Mutating a minibinder against an IS110 family transposase

The target was an IS110 family transposase from Paenibacillus.

Target sequence: MGYLTRQHDAITGLYIKIKLQFQAVLDQVFPEYKGMFGDLHSSVSLNTLLAFPTSDAVLKAGKTKVAEKIACLCMRRSESWARSKAEALLAAAERNPFRKAPFHSHLMSHEIYVSILAGLA

Starting binder sequence: SLRERVRELKEMEKEIAAMTSEVYGQIKNLYRNAKEPSEADKERLAELMRKFTELMIRAQNLHEAAEALQ

The predicted pose of the binder on its target:
């Protein structure tokens, strides 16, 4: 119960809060990303997001640039693995339900949007 | 020191809360009128998410350093 244990617990608690907030925000912007590299918070995953932080950034970069970056970030894996991950990431970016209207495209279809306005008014 | 790392993480928590609000505000602003987002609006969201990711990486590095002092 010493001073160092309290400081370590505080650090761990703050870190967990930050991880959860990051995941929550990413789920609004690019929900299909989090399963792409296993652990969302792994070094490979976070550095991929640093290079391509949204689905539109992934699509703009294209398969070749995404594969080159992933290969650079994870040199223990094959170039074939990196290309496969790049293809999966581009497919996920294309399927992103929030791509054009990420806050509203999933929850605020025409019928849902009208119902919310009518019910809340 | 661990005390200094706690202070840094507390400052990062404040930055992340502010960035969370900014990201949600940008999302609501982009789609308020149900029109297609401009390229400038998409780039602003990308820049916000890039900065958020930088903060996440910094927080992870601080946590790993604190774990090493254990």
């Amino acid at each position: 119960m010493g001073y160092l244990t309290r400081q370590h617990d505080a650090i761990t608690g703050l870190y967990i809060k930050i991880k959860l907030q990051f995941q929550a925000v990413l789920d609004q912007v690019f929900p299909e990303y989090k399963g792409m590299f296993g652990d969302l918070h792994s070094s490979v995953s976070l550095n991929t997001l640093l290079a391509f932080p949204t689905s539109d950034a992934v699509l703009k970069a294209g398969k070749t640039k995404v594969a080159e970056k992933i290969a650079c970030l994870c040199m223990r894996r094959s170039e074939s693995w990196a290309r496969s991950k790049a293809e999966a990431l581009l497919a996920a970016a294309e399927r992103n339900p929030f791509r054009k209207a990420p806050f509203h495209s999933h929850l605020m279809s025409h019928e849902i949007y009208v119902s919310i306005l009518a019910g809340l008014a | 020191s661990l005390r200094e790392r706690v202070r840094e993480l507390k400052e990062m928590e404040k930055e992340i809360a502010a960035m969370t609000s900014e990201v949600y505000g940008q999302i609501k602003n982009l789609y308020r009128n149900a029109k297609e987002p401009s390229e400038a609006d998409k780039e602003r969201l990308a820049e916000l998410m890039r900065k958020f990711t930088e903060l996440m990486i910094r927080a992870q590095n601080l946590h790993e350093a604190a774990e090493a002092l254990q």

All structures were predicted, and every binding outcome was inferred from them rather than measured.

Round 1. With R to M at position 32 and I to W at position 57 of the binder, predicted engagement of the target waned sharply. Binder I57 had rested on target L46 and L50, while binder R32 had no steady partner. The variant could not be placed reliably; tryptophan may have been too bulky for that leucine patch.

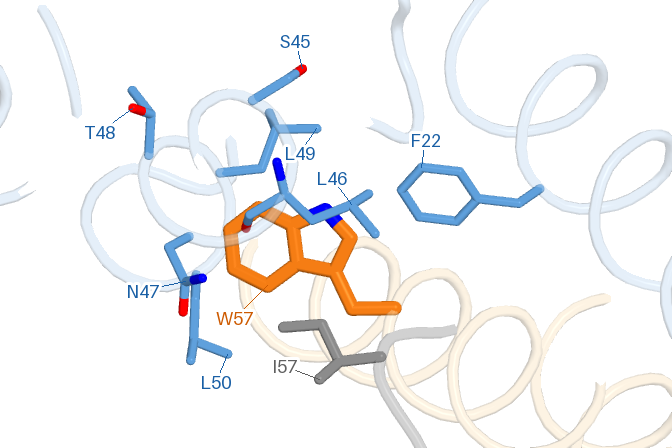
I to W at position 57, overlaid on the parent's pose, with the old side chain gray, the new one orange and target residues, including L46 and L50, blue. Dashes in these pictures mark polar contacts in a single prediction; the description keeps to bonds found in a majority of the models.

Round 2. The mutations I to A at position 27 and M to S at position 49 seemed to hurt predicted binding badly. Binder M49 had touched target V25, L26, V29, P53 and T54, whereas binder I27 only grazed the surface. No dependable pose emerged, plausibly because a small, polar serine could not cover that largely hydrophobic patch.

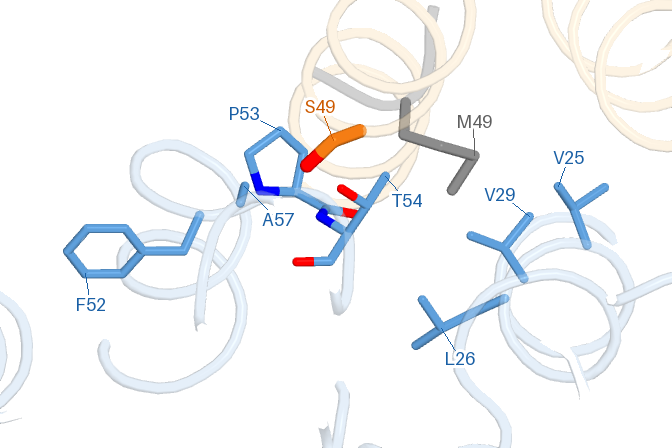
M to S at position 49, overlaid on the parent's pose near target V25, V29 and P53.

Round 3. After R to K at position 3 and Y to L at position 31, computed affinity was greatly diminished versus the parent. Binder R3 had hydrogen-bonded to target Y3, and binder Y31 had lain against target H104. Either shorter replacement might have fallen out of reach, but the pose was too uncertain to tell.

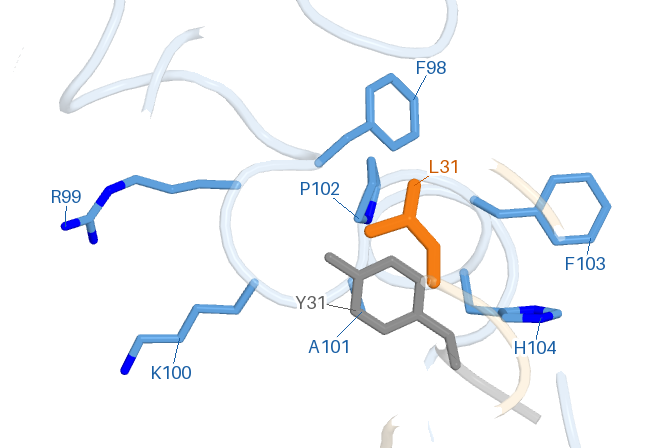
Y to L at position 31, overlaid on the parent's pose near target F103 and H104.

Round 4. Against the parent, R to K at position 5 with A to L at position 59 likely lost heavily on predicted binding. Position 5 still only brushed target I11. The leucine kept alanine's contact with target I18 and added Y15, but binder K10, T53 and M56 lost target L14, F22 and Y15, respectively. The extra bulk may have disturbed neighbouring packing.

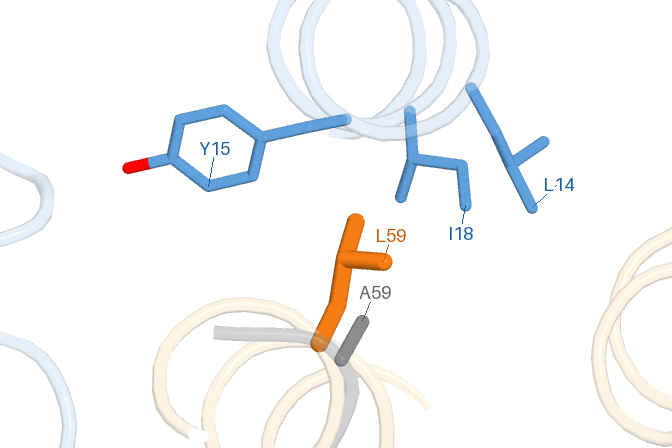
A to L at position 59, with target L14, Y15 and I18.

Round 5. The variant carried V to I at position 6 and Y to H at position 24; modelled affinity roughly matched the parent's. Isoleucine added target A10 to the existing Q7 and I11 contacts, and histidine hydrogen-bonded to target Q28 where tyrosine had packed. Binder T20 lost its packing against target Q21, perhaps offsetting any gain. Neither mutation was kept.

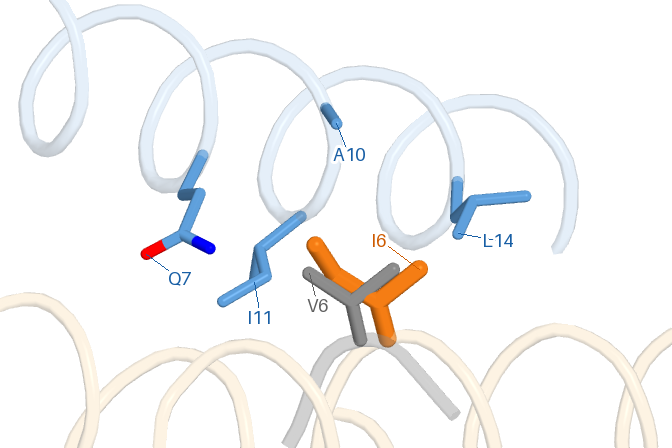
V to I at position 6, with target Q7, A10 and I11.

Round 6. With T to S at position 20 and Y to F at position 24, predicted engagement waned. Threonine had hydrogen-bonded to target Q21 and packed against Q21 and V25; serine merely skimmed V25. Phenylalanine preserved the contact with target Q28, so the loss at position 20 seemed the likelier cause. New packing of binder E13 against target K17 and I18 did not compensate.

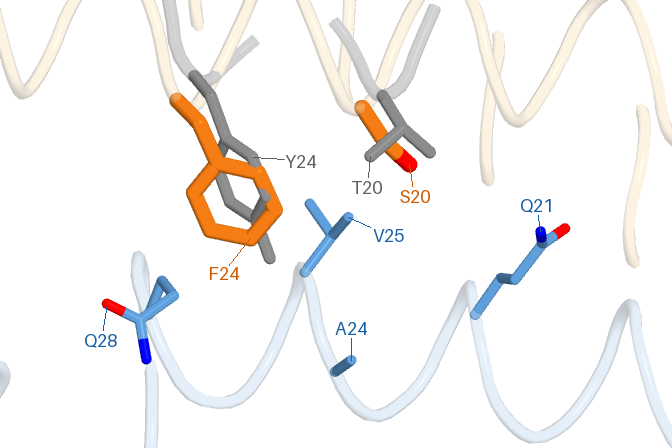
T to S at position 20 and Y to F at position 24, with target Q21, V25 and Q28.

Round 7. Pairing I to P at position 27 with Q to E at position 60 appeared to damage modelled binding severely, leaving no trustworthy pose. Binder I27 had made only glancing contacts, but proline there could have broken the first helix. Binder Q60 had hydrogen-bonded to target Y15 and the H41 backbone, and glutamate lacks its amide donor.

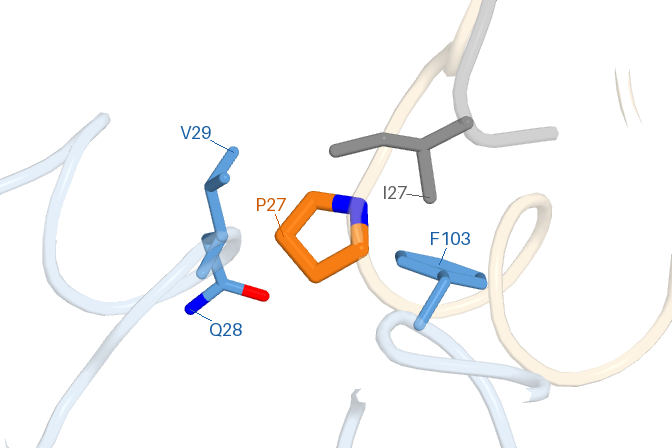
I to P at position 27, overlaid on the parent's pose near target Q28, V29 and F103.

Round 8. After E to Q at position 13 and K to R at position 28, expected affinity fell far below the parent's. The salt bridge from binder E13 to target K17 disappeared and the pose shifted, with the glutamine touching target I112 and hydrogen-bonding to S115. Position 28 remained unpartnered. Binder L2 lost target Q7 and I11, and binder V6 also lost I11, which may explain the drop.

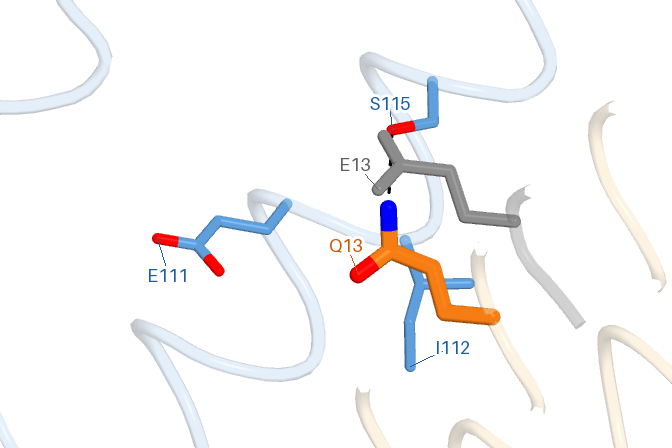
E to Q at position 13 near target I112 and S115, with the parent overlaid on the new pose.

Round 9. Against the parent, Q to M at position 60 with E to P at position 67 likely tied on predicted binding. Methionine traded glutamine's hydrogen bonds for packing against target Y15, S43 and L46, while proline gave up target H8. Contacts elsewhere were both gained and lost. Proline was perhaps tolerated because it sat near the second helix's end. The starting design remained the parent.

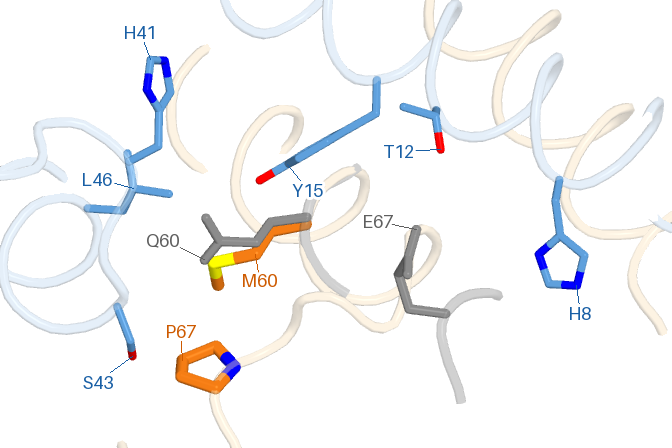
Q to M at position 60 and E to P at position 67, with target H8, Y15, S43 and L46.

Round 10. The variant carried R to S at position 3 and E to Q at position 67; computed affinity decreased steeply, and its placement was unresolved. The original residues had hydrogen-bonded to target Y3 and H8, respectively. Since round 9 had tolerated losing binder E67, suspicion fell on removing the arginine, as in round 3.

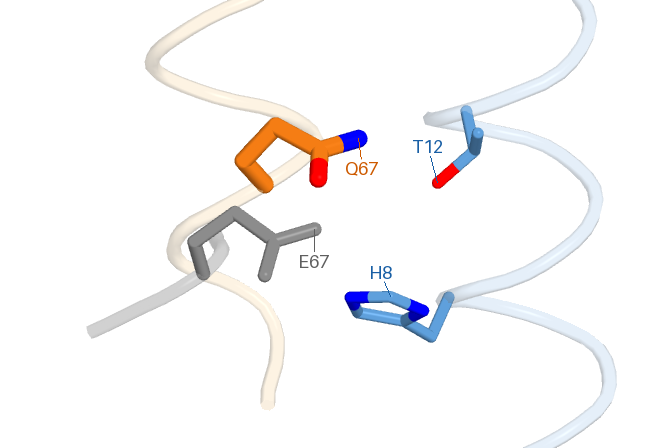
E to Q at position 67, overlaid on the parent's pose near target H8 and T12.

Round 11. With E to R at position 13 and K to Q at position 28, predicted engagement intensified. The pose shifted: in place of the salt bridge to target K17, arginine lay against target A10, I11 and L14, probably using its long aliphatic stem. Binder position 28, previously unpartnered, hydrogen-bonded to target Q28. Binder V6, K10 and I16 gained target Y3, Q7 and L14, respectively. The binder L2 and V6 contacts lost in round 8 were lost here too, so those losses alone could not explain that earlier drop. Both mutations entered the new parent, their contributions unseparated.

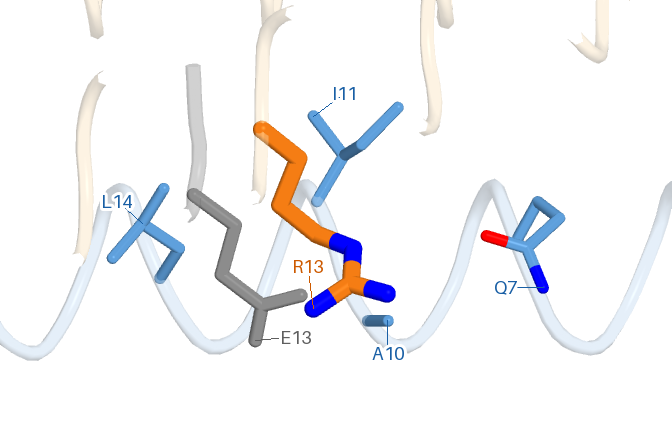
E to R at position 13 near target A10, I11 and L14, with the earlier binder overlaid on the new pose.

Round 12. The mutations L to F at position 30 and R to V at position 32 seemed to hurt computed binding badly, and no reliable pose was found. Neither original residue had steadily touched the target in the parent, so its contacts did not explain the result.

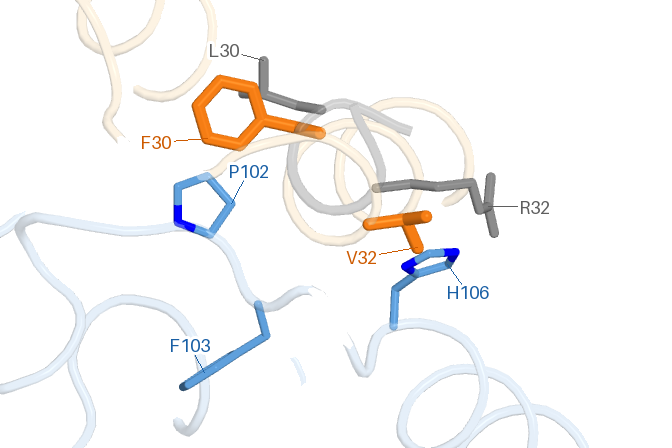
L to F at position 30 and R to V at position 32, overlaid on the parent's pose near target P102, F103 and H106.

Round 13. After Y to N at position 31 and E to D at position 54, modelled affinity was much diminished. Binder Y31 had packed against target Q28, V29 and F103 and hydrogen-bonded to the Q28 backbone; binder E54 hardly reached target L50. The new pose was uncertain, but losing the aromatic ring seemed the greater cost.

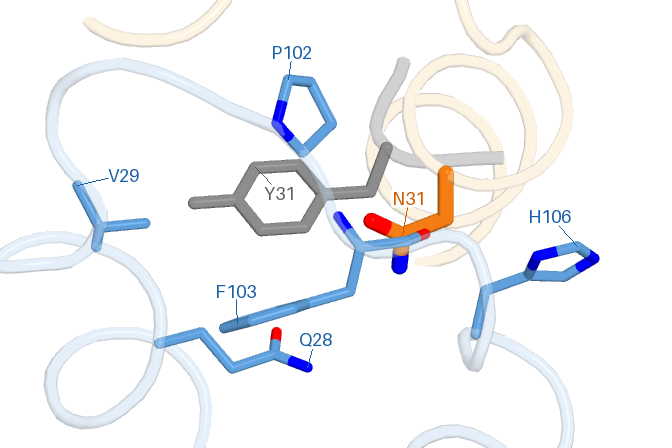
Y to N at position 31, overlaid on the parent's pose near target Q28, V29 and F103.

Round 14. Against the parent, V to A at position 6 with M to R at position 49 likely lost by a wide margin on predicted binding. Valine had contacted target Y3 and Q7, and methionine target V25, V29, P53 and T54. No convincing pose remained. Together with round 2, this suggested that methionine's patch accepts polar or charged groups poorly.

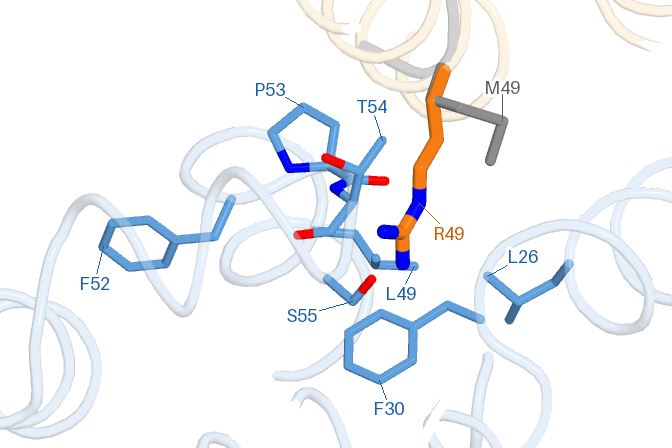
M to R at position 49, overlaid on the parent's pose near target L26, P53 and T54.

Round 15. The variant carried Y to F at position 24 and R to K at position 50; expected affinity decreased greatly, with no settled pose. Tyrosine had rested on target Q21 and V25, and arginine on target P53. These contacts offered no clear reason why such conservative mutations cost so much.

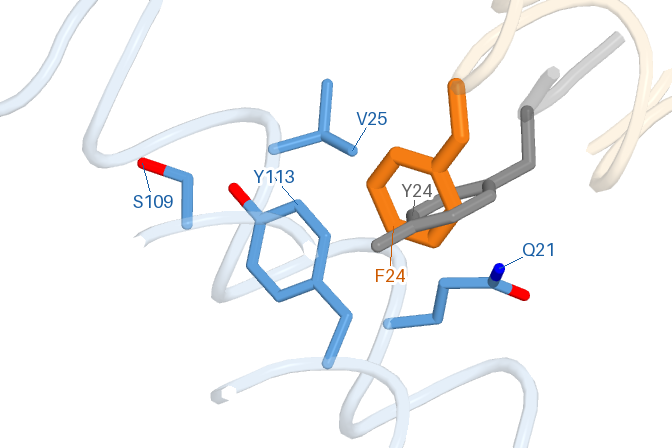
Y to F at position 24, overlaid on the parent's pose near target Q21 and V25.

Round 16. With A to G at position 34 and H to R at position 63, modelled engagement waned sharply and the binder's placement became doubtful. Alanine had brushed target P102, and histidine had packed against target T12 and Y15. Glycine may have loosened the binder's loop, or arginine may have fitted poorly where a ring had sat.

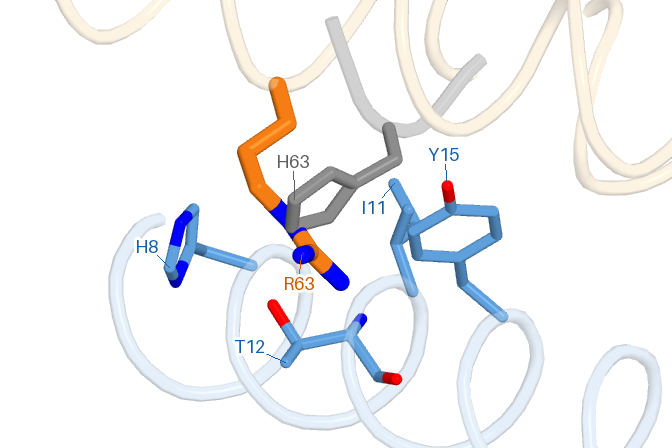
H to R at position 63, overlaid on the parent's pose near target T12 and Y15.

Round 17. Pairing Q to S at position 28 with R to K at position 50 appeared very harmful to predicted binding and gave no dependable pose. Serine was probably too short to keep the hydrogen bond to target Q28. However, the lysine was shared with round 15, so replacing the arginine beside target P53 could have contributed both times.

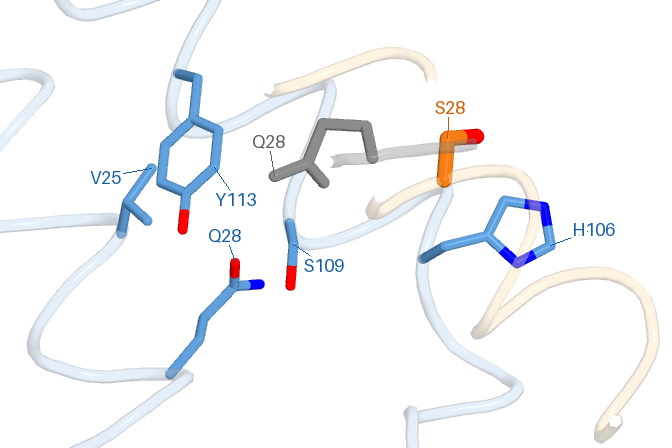
Q to S at position 28, overlaid on the parent's pose near target V25 and Q28.

Round 18. After I to A at position 16 and E to D at position 36, computed affinity dropped far below the parent's. Isoleucine had touched target L14, while the loop glutamate had no lasting contact. The variant could not be positioned reliably, possibly because alanine gave up that hydrophobic packing.

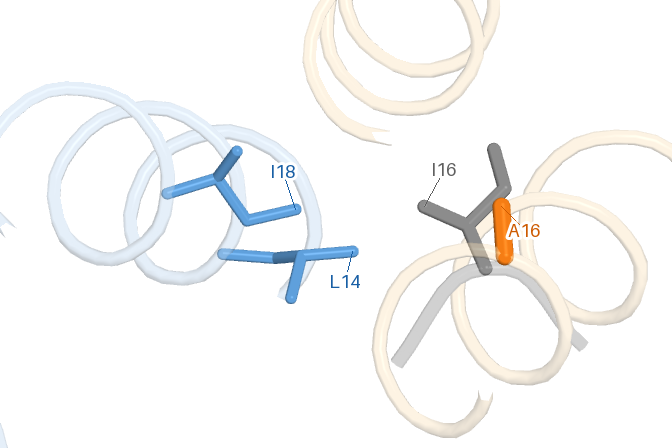
I to A at position 16, overlaid on the parent's pose near target L14 and I18.

Round 19. Against the parent, F to L at position 52 with H to Y at position 63 likely won on predicted binding. Leucine kept target F22 and V25 but released Q21, and tyrosine retained histidine's partners, target T12 and Y15. Binder A34 gained target F103, while binder E67 stopped packing against target H8. The smaller leucine or the larger ring may have improved the fit, though the contacts did not show which. Both mutations were kept.

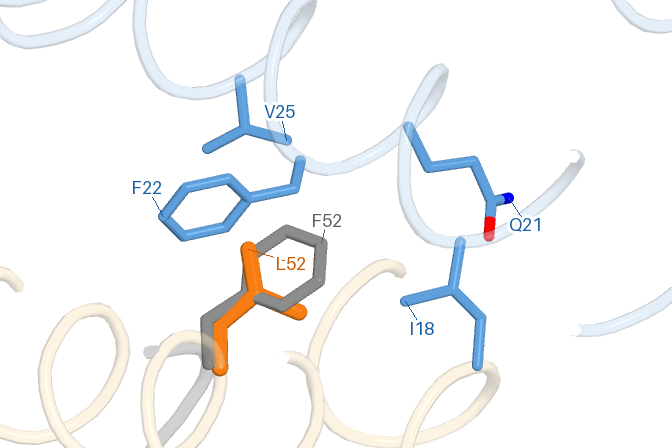
F to L at position 52, with target Q21, F22 and V25.

The best design overall combined the mutations of rounds 11 and 19 and was predicted to bind better than the start.

Final binder sequence: SLRERVRELKEMRKEIAAMTSEVYGQIQNLYRNAKEPSEADKERLAELMRKLTELMIRAQNLYEAAEALQ

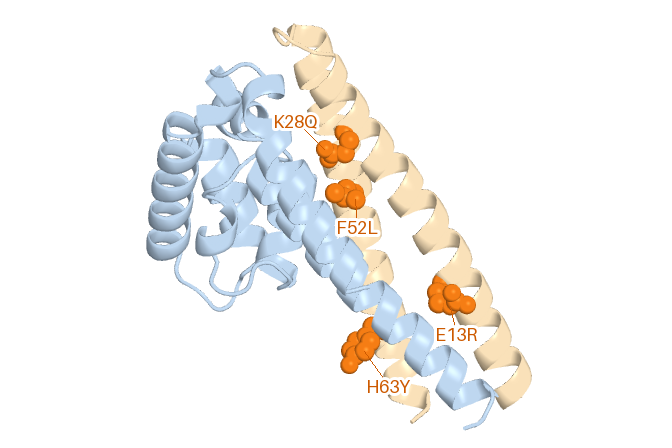
The final complex, with the target pale blue, the binder pale orange and side chains that differ from the start as orange spheres.

For this target, the predictions favored two helices covering a long, largely hydrophobic surface. On the second helix, that meant nonpolar binder M49, L52, M56 and I57 over target I18, F22, V25, V29 and L46, a small residue at 59, and an aromatic ring at 63 beside target Y15. On the first, they favored the long side chain of binder R13 and hydrophobic I16 against target L14, a glutamine at 28 for hydrogen bonding, and binder Y31 against target V29 and F103. In the final model, binder R32, E39 and K42 also formed salt bridges with target E111, K60 and D56, respectively.

The predictions disfavored variants with polar or charged residues at 49, extra bulk at 57 or 59, smaller side chains at 16 or 31, serine at 28, lysine at 50 or proline at 27. Because every mutation came paired with another, each of these single-position preferences remained an inference.